# Nanobody mutations against an HPt domain-containing protein

A phenylalanine on a helix is the only aromatic residue in the site considered here, on an HPt domain-containing protein from Pseudomonadota. Around it, aliphatic side chains mix with acidic and other polar ones.

Target sequence: METKPSTVPMDLPALREMLGGSDDLVGIILGKFRPEIEADISQLQVLVETDDIDAEAVRSLAHRLKGSCSNTKTLPMAEIAQALQFSMAGGDLVTAKPLVEALVTERARLEEYLSQQGY

Starting nanobody (VHH): EVQLVESGGGLVQPGGSLRLSCAASGFYYFSISSIHWVRRAPGKGEELVARINLLLDTTYYADSVKGRFTISADISKNTAYLQMNSLRVEDTAVYYCARGPPVPLTGPSLGPIQHWGQGTLVTVSS

The predicted pose of the binder on its target:
């Protein structure tokens, strides 16, 4: 039975445990992860603001973002990225902008949370 | 892990009403979903009864239930509902809740489904 009631943007304790309890390694990983997802989400915003959305480009980038978020225990964002990946794979362009907007909002929530945690 | 748990089924006379619930858990964004009610009558295949796209706020109803059934959701409770009024003997079936991506389907095609509930039996009989 796995009902995960947590609403935090990233499970920092789980990430720290995965990294052997090292605060230094957590800091290093986040230093790479945060600019990476910022760039990914910025690129997604560009891709969906055109009249001619490249569904495969959006899908591929969403897939990469999902992977990065899963690997860092950033599960709420991973969920949104998965929904975007799946919608694009099915050829559904109508949901692209709302889902990218959800990613932007979730990134802001994540950044606020990480700042509050001292990062 | 995502779980969908249906409730509210039972025995009711023709003309009666029931309200089915689909409680969802194991995810972070219930609103990034389509929720489907699918029924299977004894000896018959699956029929999409109703669908709600929570991202786009759109609904679909099978012709056989239009005007009698209403699909809705309470995002704060991660729960979808099927209000069934003016029930008929032919509405007797196991009713399943299903969750999939919020693709903008407009017809009776079920579309992609990621998760299924276990079903709840509705029996309409005198």
């Amino acid at each position: 039975m796995e009902t995960k009631p947590s609403t935090v943007p990233m499970d920092l304790p789980a990430l720290r445990e995965m990294l052997g309890g090292s605060d230094d390694l957590v800091g290093i990983i986040l230093g790479k992860f945060r600019p990476e997802i910022e760039a990914d989400i910025s690129q997604l915003q560009v891709l969906v603001e055109t009249d001619d959305i490249d569904a495969e480009a959006v899908r591929s980038l969403a897939h990469r973002l999902k992977g990065s978020c899963s690997n860092t225990k950033t599960l709420p964002m991973a969920e949104i990225a998965q929904a975007l990946q799946f919608s694009m794979a099915g050829g559904d362009l109508v949901t692209a902008k709302p889902l990218v907007e959800a990613l932007v909002t979730e990134r802001a929530r994540l950044e606020e949370y990480l700042s509050q945690q001292g990062y | 892990e995502v779980q969908l748990v249906e409730s509210g089924g039972g025995l009711v006379q023709p003309g009666g009403s029931l309200r089915l619930s689909c409680a969802a858990s194991g995810f972070y964004y219930f609103s990034i979903s389509s929720i489907h009610w699918v029924r299977r009558a004894p000896g018959k295949g699956e029929e999409l009864v109703a669908r709600i796209n929570l991202l786009l706020d759109t609904t679909y109803y099978a012709d056989s239930v239009k005007g009698r059934f209403t699909i809705s959701a309470d995002i704060s409770k991660n729960t979808a509902y099927l209000q069934m009024n003016s029930l008929r003997v032919e509405d007797t079936a196991v009713y399943y809740c299903a969750r999939g991506p919020p693709v903008p389907l407009t017809g009776p095609s079920l579309g992609p489904i990621q998760h299924w509930g276990q079903g709840t039996l509705v029996t309409v009989s005198s």

Every structure and outcome here comes from computational prediction, and none is measured. Numbering is sequential along each chain, not by an antibody scheme. Each mutant is built on, and compared with, the best design up to that point, called the working design.

## P101Y

Binder P101 lies in CDR3. Its contacts are unknown, because the starting design cannot be placed reliably on the target. The predicted affinity for P101Y goes up, and the mutant becomes the working design.

Y101 packs against target Q82, A83 and F86 and hydrogen-bonds to Q82. An aromatic ring probably covers this helical patch in a way that proline cannot.

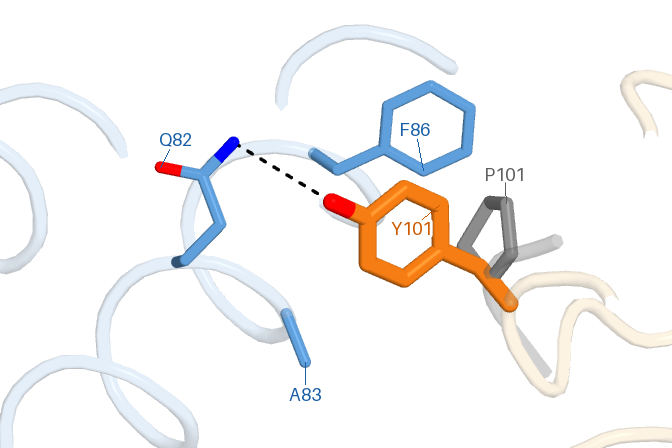
P101Y with target Q82, A83 and F86, showing the old side chain in gray, the new in orange and the target residues in blue. Dashes in these pictures mark polar contacts in a single prediction; a bond that most other predictions lack is treated as absent in the text.

## Y101F/V103A

In CDR3, Y101 contacts target Q82, A83 and F86, while V103 rests on target F86 and D92. Of the working design and Y101F/V103A, neither is clearly the better predicted binder, so the working design stays.

F101 keeps target A83 and F86 but loses Q82, A103 only grazes target D92, and binder P112 leaves F86. The ring may therefore matter more than its hydroxyl.

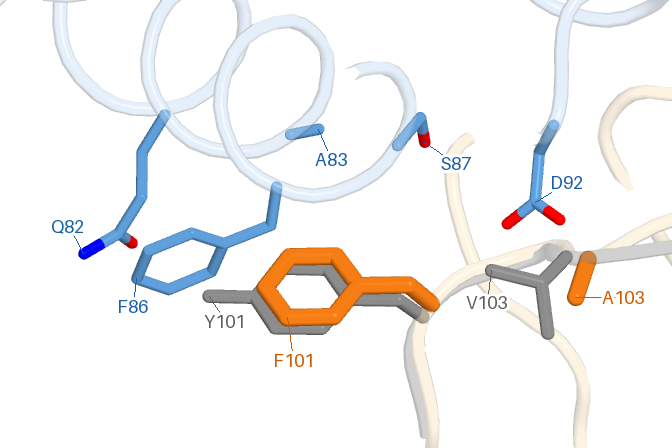
Y101F/V103A with target Q82, A83, F86, S87 and D92.

## Y28W/L55V

Y28 in CDR1 lies against target L75, P76 and E79, with a backbone hydrogen bond to E79. L55 in CDR2 meets target T95, P98 and L99. The predicted effect of Y28W/L55V on affinity is strongly detrimental, and both mutations are dropped.

The mutant has no dependable placement. Tryptophan could be too bulky or valine too short, but their effects cannot be separated.

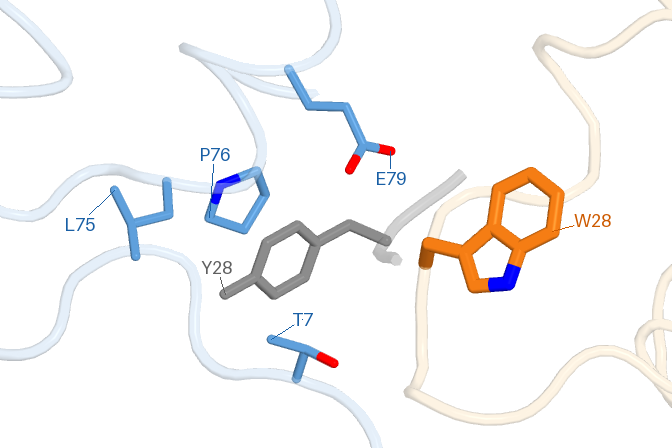
Y28W, overlaid on the earlier design's pose, with target T7, L75, P76 and E79.

## Y29R

Y29 in CDR1 touches target P76 and I80, hydrogen-bonds to E106 and makes a backbone hydrogen bond to E79. As a variant of the working design, Y29R is a weaker predicted binder and is not kept.

The modelled complex becomes uncertain. Arginine could in principle pair with target E106, but it probably replaces the ring's packing poorly, and target R109 nearby may repel it.

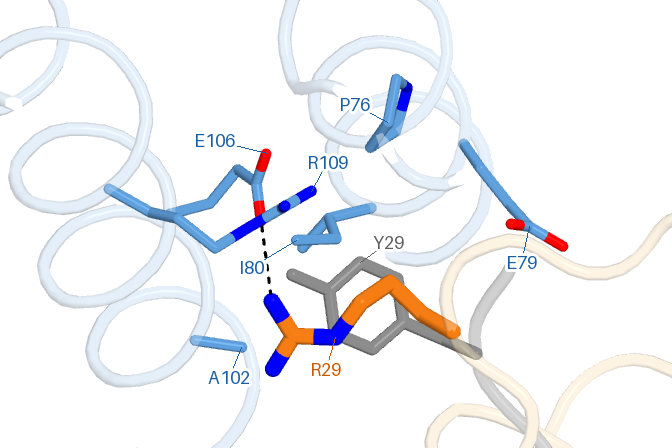
Y29R with target P76, E79, I80, A102, E106 and R109.

## I32L

I32 in CDR1 sits against target I80 and L99. The predicted affinity for I32L goes down, so isoleucine stays.

L32 reaches the same two residues, while binder V103 loses target D92. Side-chain branching may affect how the loops settle, though the local contacts do not explain the loss.

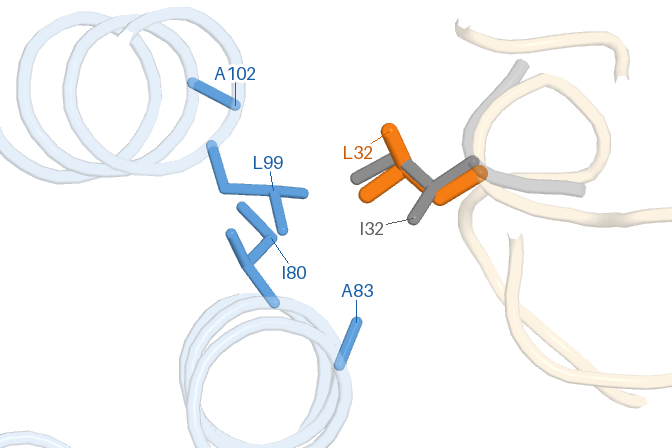
I32L with target I80, A83, L99 and A102.

## T106G

Binder T106 in CDR3 makes no consistent contact with the target. Between the working design and T106G, the prediction favors neither, and threonine stays.

G106 makes no lasting contact either, which suggests that this side chain contributes little to the interface.

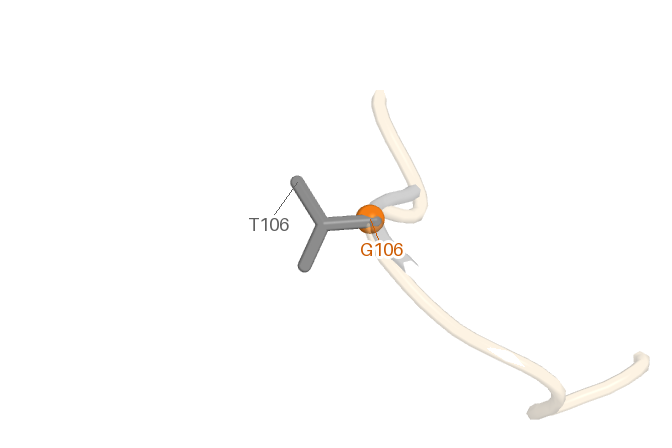
T106G, with no target residue close enough to draw.

## Y29A/P102E

Binder Y29 engages target P76, E79, I80 and E106, whereas P102 in CDR3 just brushes target T95. The expected effect of Y29A/P102E on affinity is severely detrimental, and the pair is discarded.

No reliable binding geometry emerges. Losing the tyrosine's ring and hydroxyl is a plausible cause, although a new negative charge near target D92 could contribute.

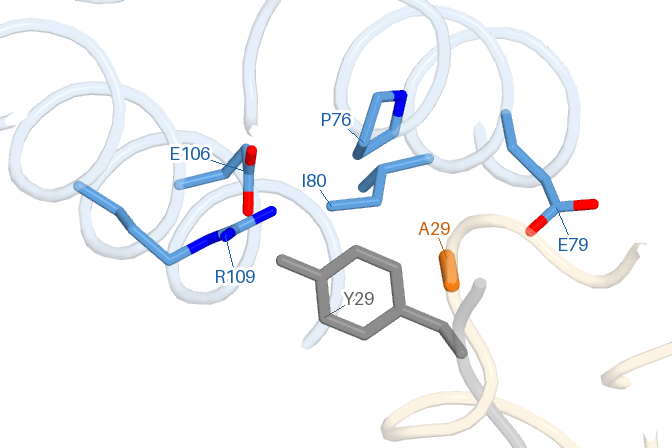
Y29A with target P76, E79, I80, E106 and R109.

## Y28H

Binder Y28 covers target L75, P76 and E79. As a variant of the working design, Y28H is predicted to bind about equally well, and it is not adopted.

H28 preserves those contacts, including the backbone hydrogen bond, and adds packing and a hydrogen bond to target T7. Binder Y29 gains packing against target P5 and E106. A smaller aromatic ring appears sufficient, and the extra contacts bring no evident benefit.

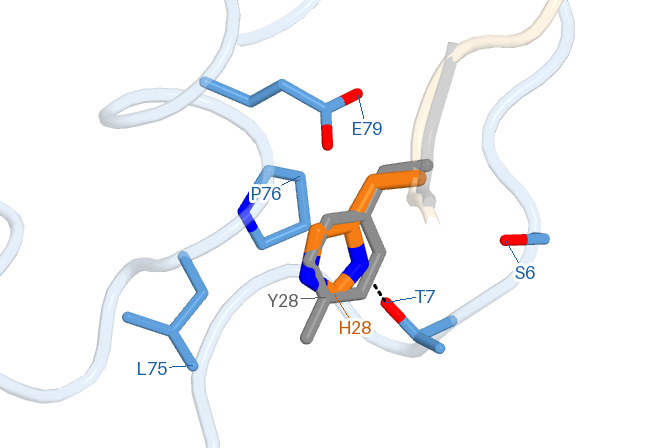
Y28H with target S6, T7, L75, P76 and E79.

## P104A/Q114E

In CDR3, P104 leans on target loop residues D92 and V94, and Q114 has no regular target partner. The predicted affinity for P104A/Q114E rises, and both mutations carry forward.

A104 retains target V94 and forms a backbone hydrogen bond to D92, which binder V103 now leaves. E114 only skims target Q82. Alanine has the backbone NH that proline lacks, a plausible source of the gain, but neither mutation is tested alone.

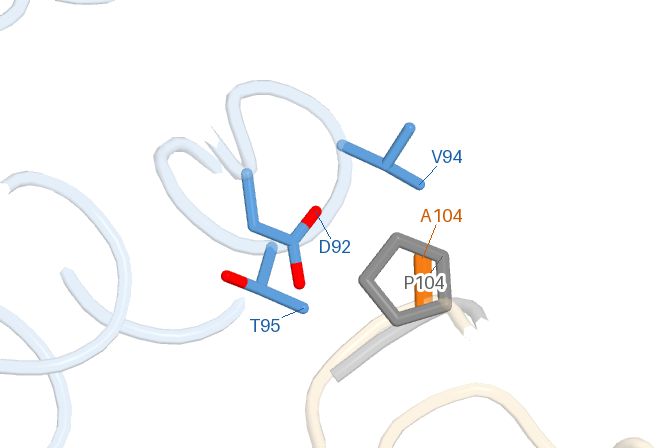
P104A with target D92, V94 and T95.

## L55N

Binder L55 rests on target T95, P98 and L99. Of the working design and L55N, the better predicted binder is the working design, by a wide margin.

The mutant cannot be positioned with confidence. Asparagine is close to leucine in size but polar, so this largely hydrophobic patch probably needs a nonpolar partner.

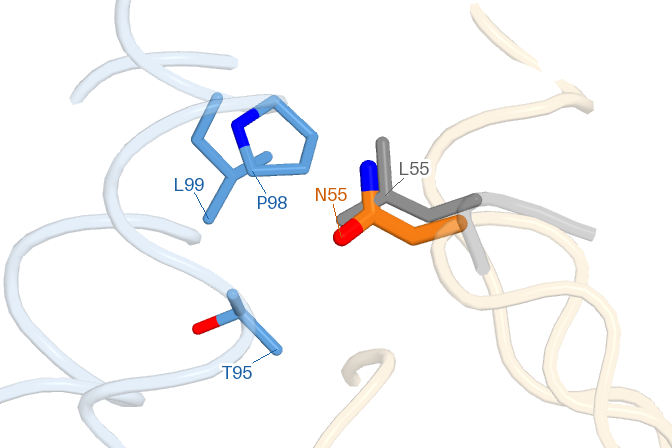
L55N with target T95, P98 and L99.

## Y29L/P102H

Binder Y29 contacts target P76, E79, I80 and E106, and binder P102 lightly touches target D92 and T95. The computed effect of Y29L/P102H on affinity is strongly detrimental, and neither mutation is kept.

The binding mode is unresolved. Leucine is hydrophobic but lacks tyrosine's flat ring and hydroxyl, which may explain the loss. Replacing the proline could also unsettle CDR3.

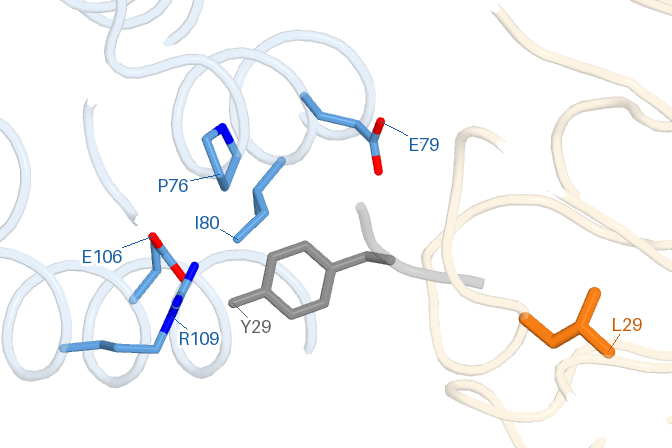
Y29L, overlaid on the earlier design's pose, with target P76, E79, I80, E106 and R109.

## G100S

G100 precedes Y101 in CDR3 and has no persistent target contact. As a variant of the working design, G100S is a stronger predicted binder and takes its place.

S100 also stays off the target. Binder V103 regains target D92, while Y101 loses its hydrogen bond to target Q82. Serine may restrict the loop's flexibility, but the contacts alone do not explain the gain.

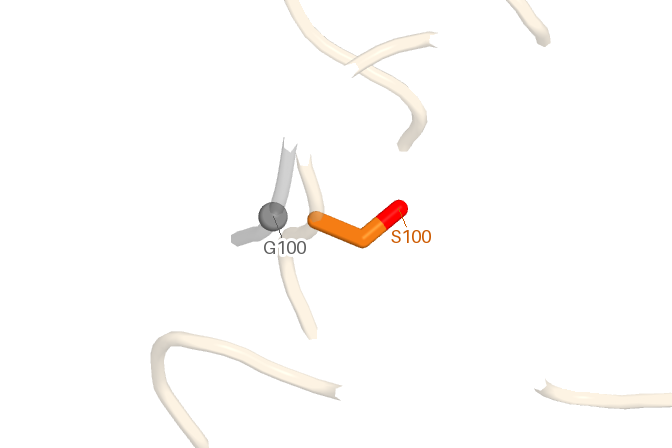
G100S, with no target residue near enough to show.

## L105G

L105 in CDR3 has no stable partner on the target. The predicted affinity for L105G falls, so leucine stays.

G105 grazes target D92, binder V103 loses that residue, and Y101 recovers its hydrogen bond to target Q82. This reverses the contact shifts seen with G100S, and a glycine may likewise leave the loop too loose here.

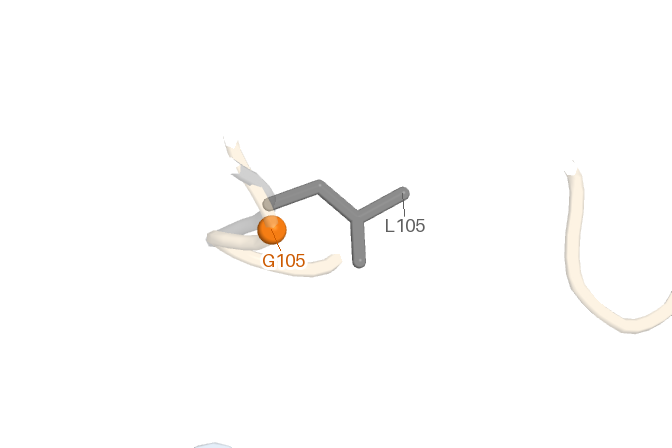
L105G, with no target residue within drawing range.

## T58I

T58 in CDR2 does not consistently reach the target. Neither the working design nor T58I stands out as the better predicted binder, and threonine remains.

I58 finds no regular partner either, so its added hydrophobic surface probably goes unused.

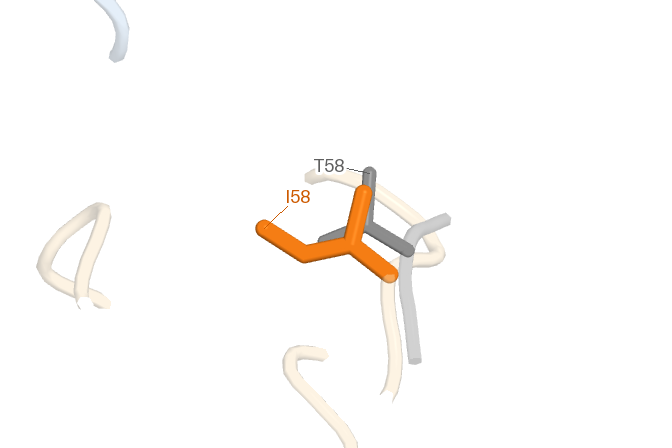
T58I, with no target residue close enough to draw.

## S33A

S33 follows I32 in CDR1 and makes no sustained target contact. The predicted effect of S33A on affinity is beneficial, and the mutation joins the working design.

A33 gains no contact that would explain this. A small nonpolar side chain may help the nanobody's own packing beneath its loops.

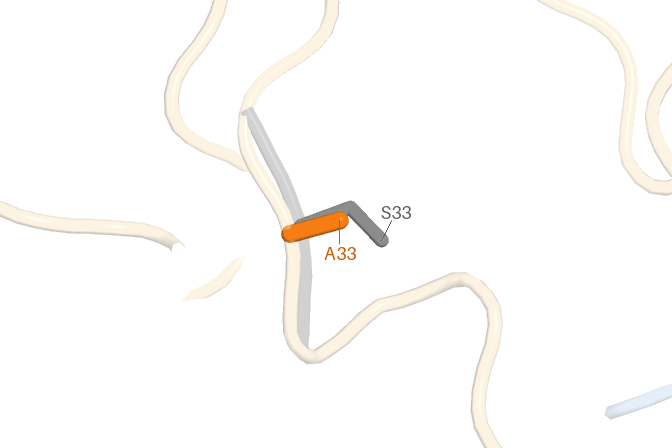
S33A, with no target residue near enough to show.

## S34A/D57G

Neither S34 in CDR1 nor D57 in CDR2 steadily touches the target. As a variant of the working design, S34A/D57G is expected to bind more strongly, and both mutations are kept.

The new residues also lack lasting contacts, but binder Y29 now reaches target P5. The loops may settle differently, or removing a negative charge may suit the acidic site. Neither mutation can be credited separately.

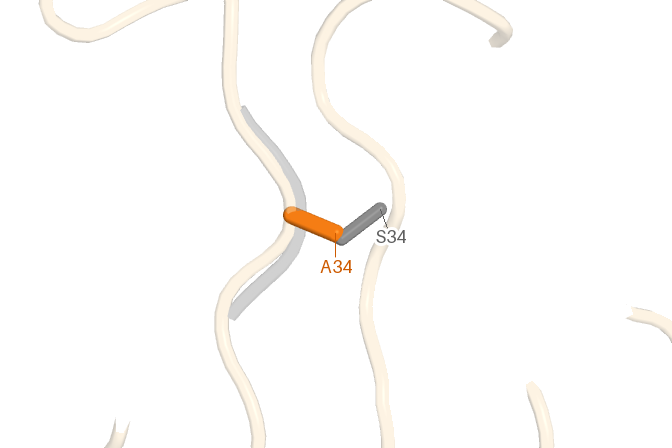
S34A, with no target residue within drawing range.

## Y29A/Y101F

Binder Y29 now packs against target E2, P5, P76 and I80, with hydrogen bonds to E79 and E106. Binder Y101 covers target Q82, A83 and F86 and again hydrogen-bonds to Q82. The predicted affinity for Y29A/Y101F drops sharply, and the working design stands.

A29 contacts only target E79. F101 keeps its packing without the hydrogen bond, and binder V103 loses target D92. Since Y101F is tolerated alongside V103A, Y29A is the likelier cause, though it is not isolated.

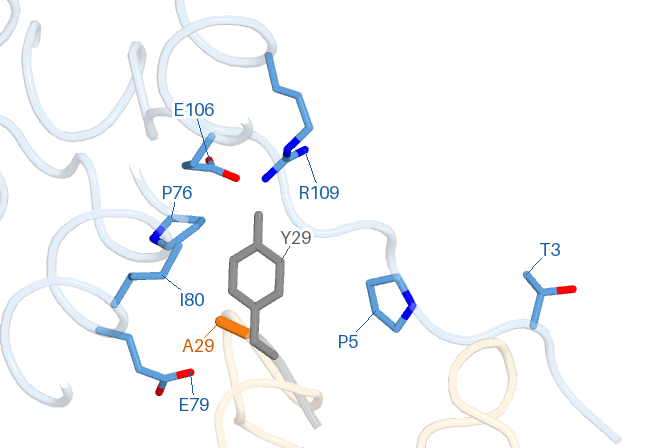
Y29A with target T3, P5, P76, E79, I80, E106 and R109.

## S33A/S34A/D57G/G100S/P101Y/P104A/Q114E

The best design overall carries these mutations. Its modelled interface is confident, and it is predicted to bind far better than the starting nanobody.

Final sequence: EVQLVESGGGLVQPGGSLRLSCAASGFYYFSIAAIHWVRRAPGKGEELVARINLLLGTTYYADSVKGRFTISADISKNTAYLQMNSLRVEDTAVYYCARSYPVALTGPSLGPIEHWGQGTLVTVSS

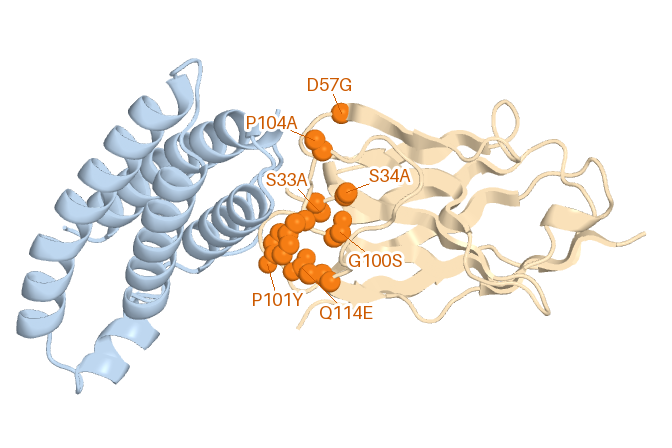
The final complex, with the target in pale blue, the binder in pale orange and side chains that differ from the start as orange spheres.

## What the target wants from a binder

The predictions favor aromatic and aliphatic side chains spread along the target's helices. In CDR1, they favor tyrosine at 29, packing against target P76 and I80 and hydrogen-bonding to E106. Binder position 28 accepts tyrosine or histidine over target L75, P76 and E79. Isoleucine is preferred to leucine at binder position 32, against target I80, and binder S31 adds a hydrogen bond to target E2.

In CDR2, the favored residue at 55 is leucine, on target T95, P98 and L99, with binder L56 beside it on target V94 and T95. In CDR3, an aromatic ring at 101 meets target F86, joined by binder V103 and P112, while A104 offers a backbone hydrogen bond to target D92. Away from direct contact, the predictions favor binder S100 and A33, and A34 with G57 as a pair.

The predictions argue against replacing binder Y29, making position 55 polar, combining W28 with V55, or placing glycine at 100 or 105. They also give no reason to pursue extra hydrogen bonds for their own sake, since a mutant can gain one without any gain in expected affinity.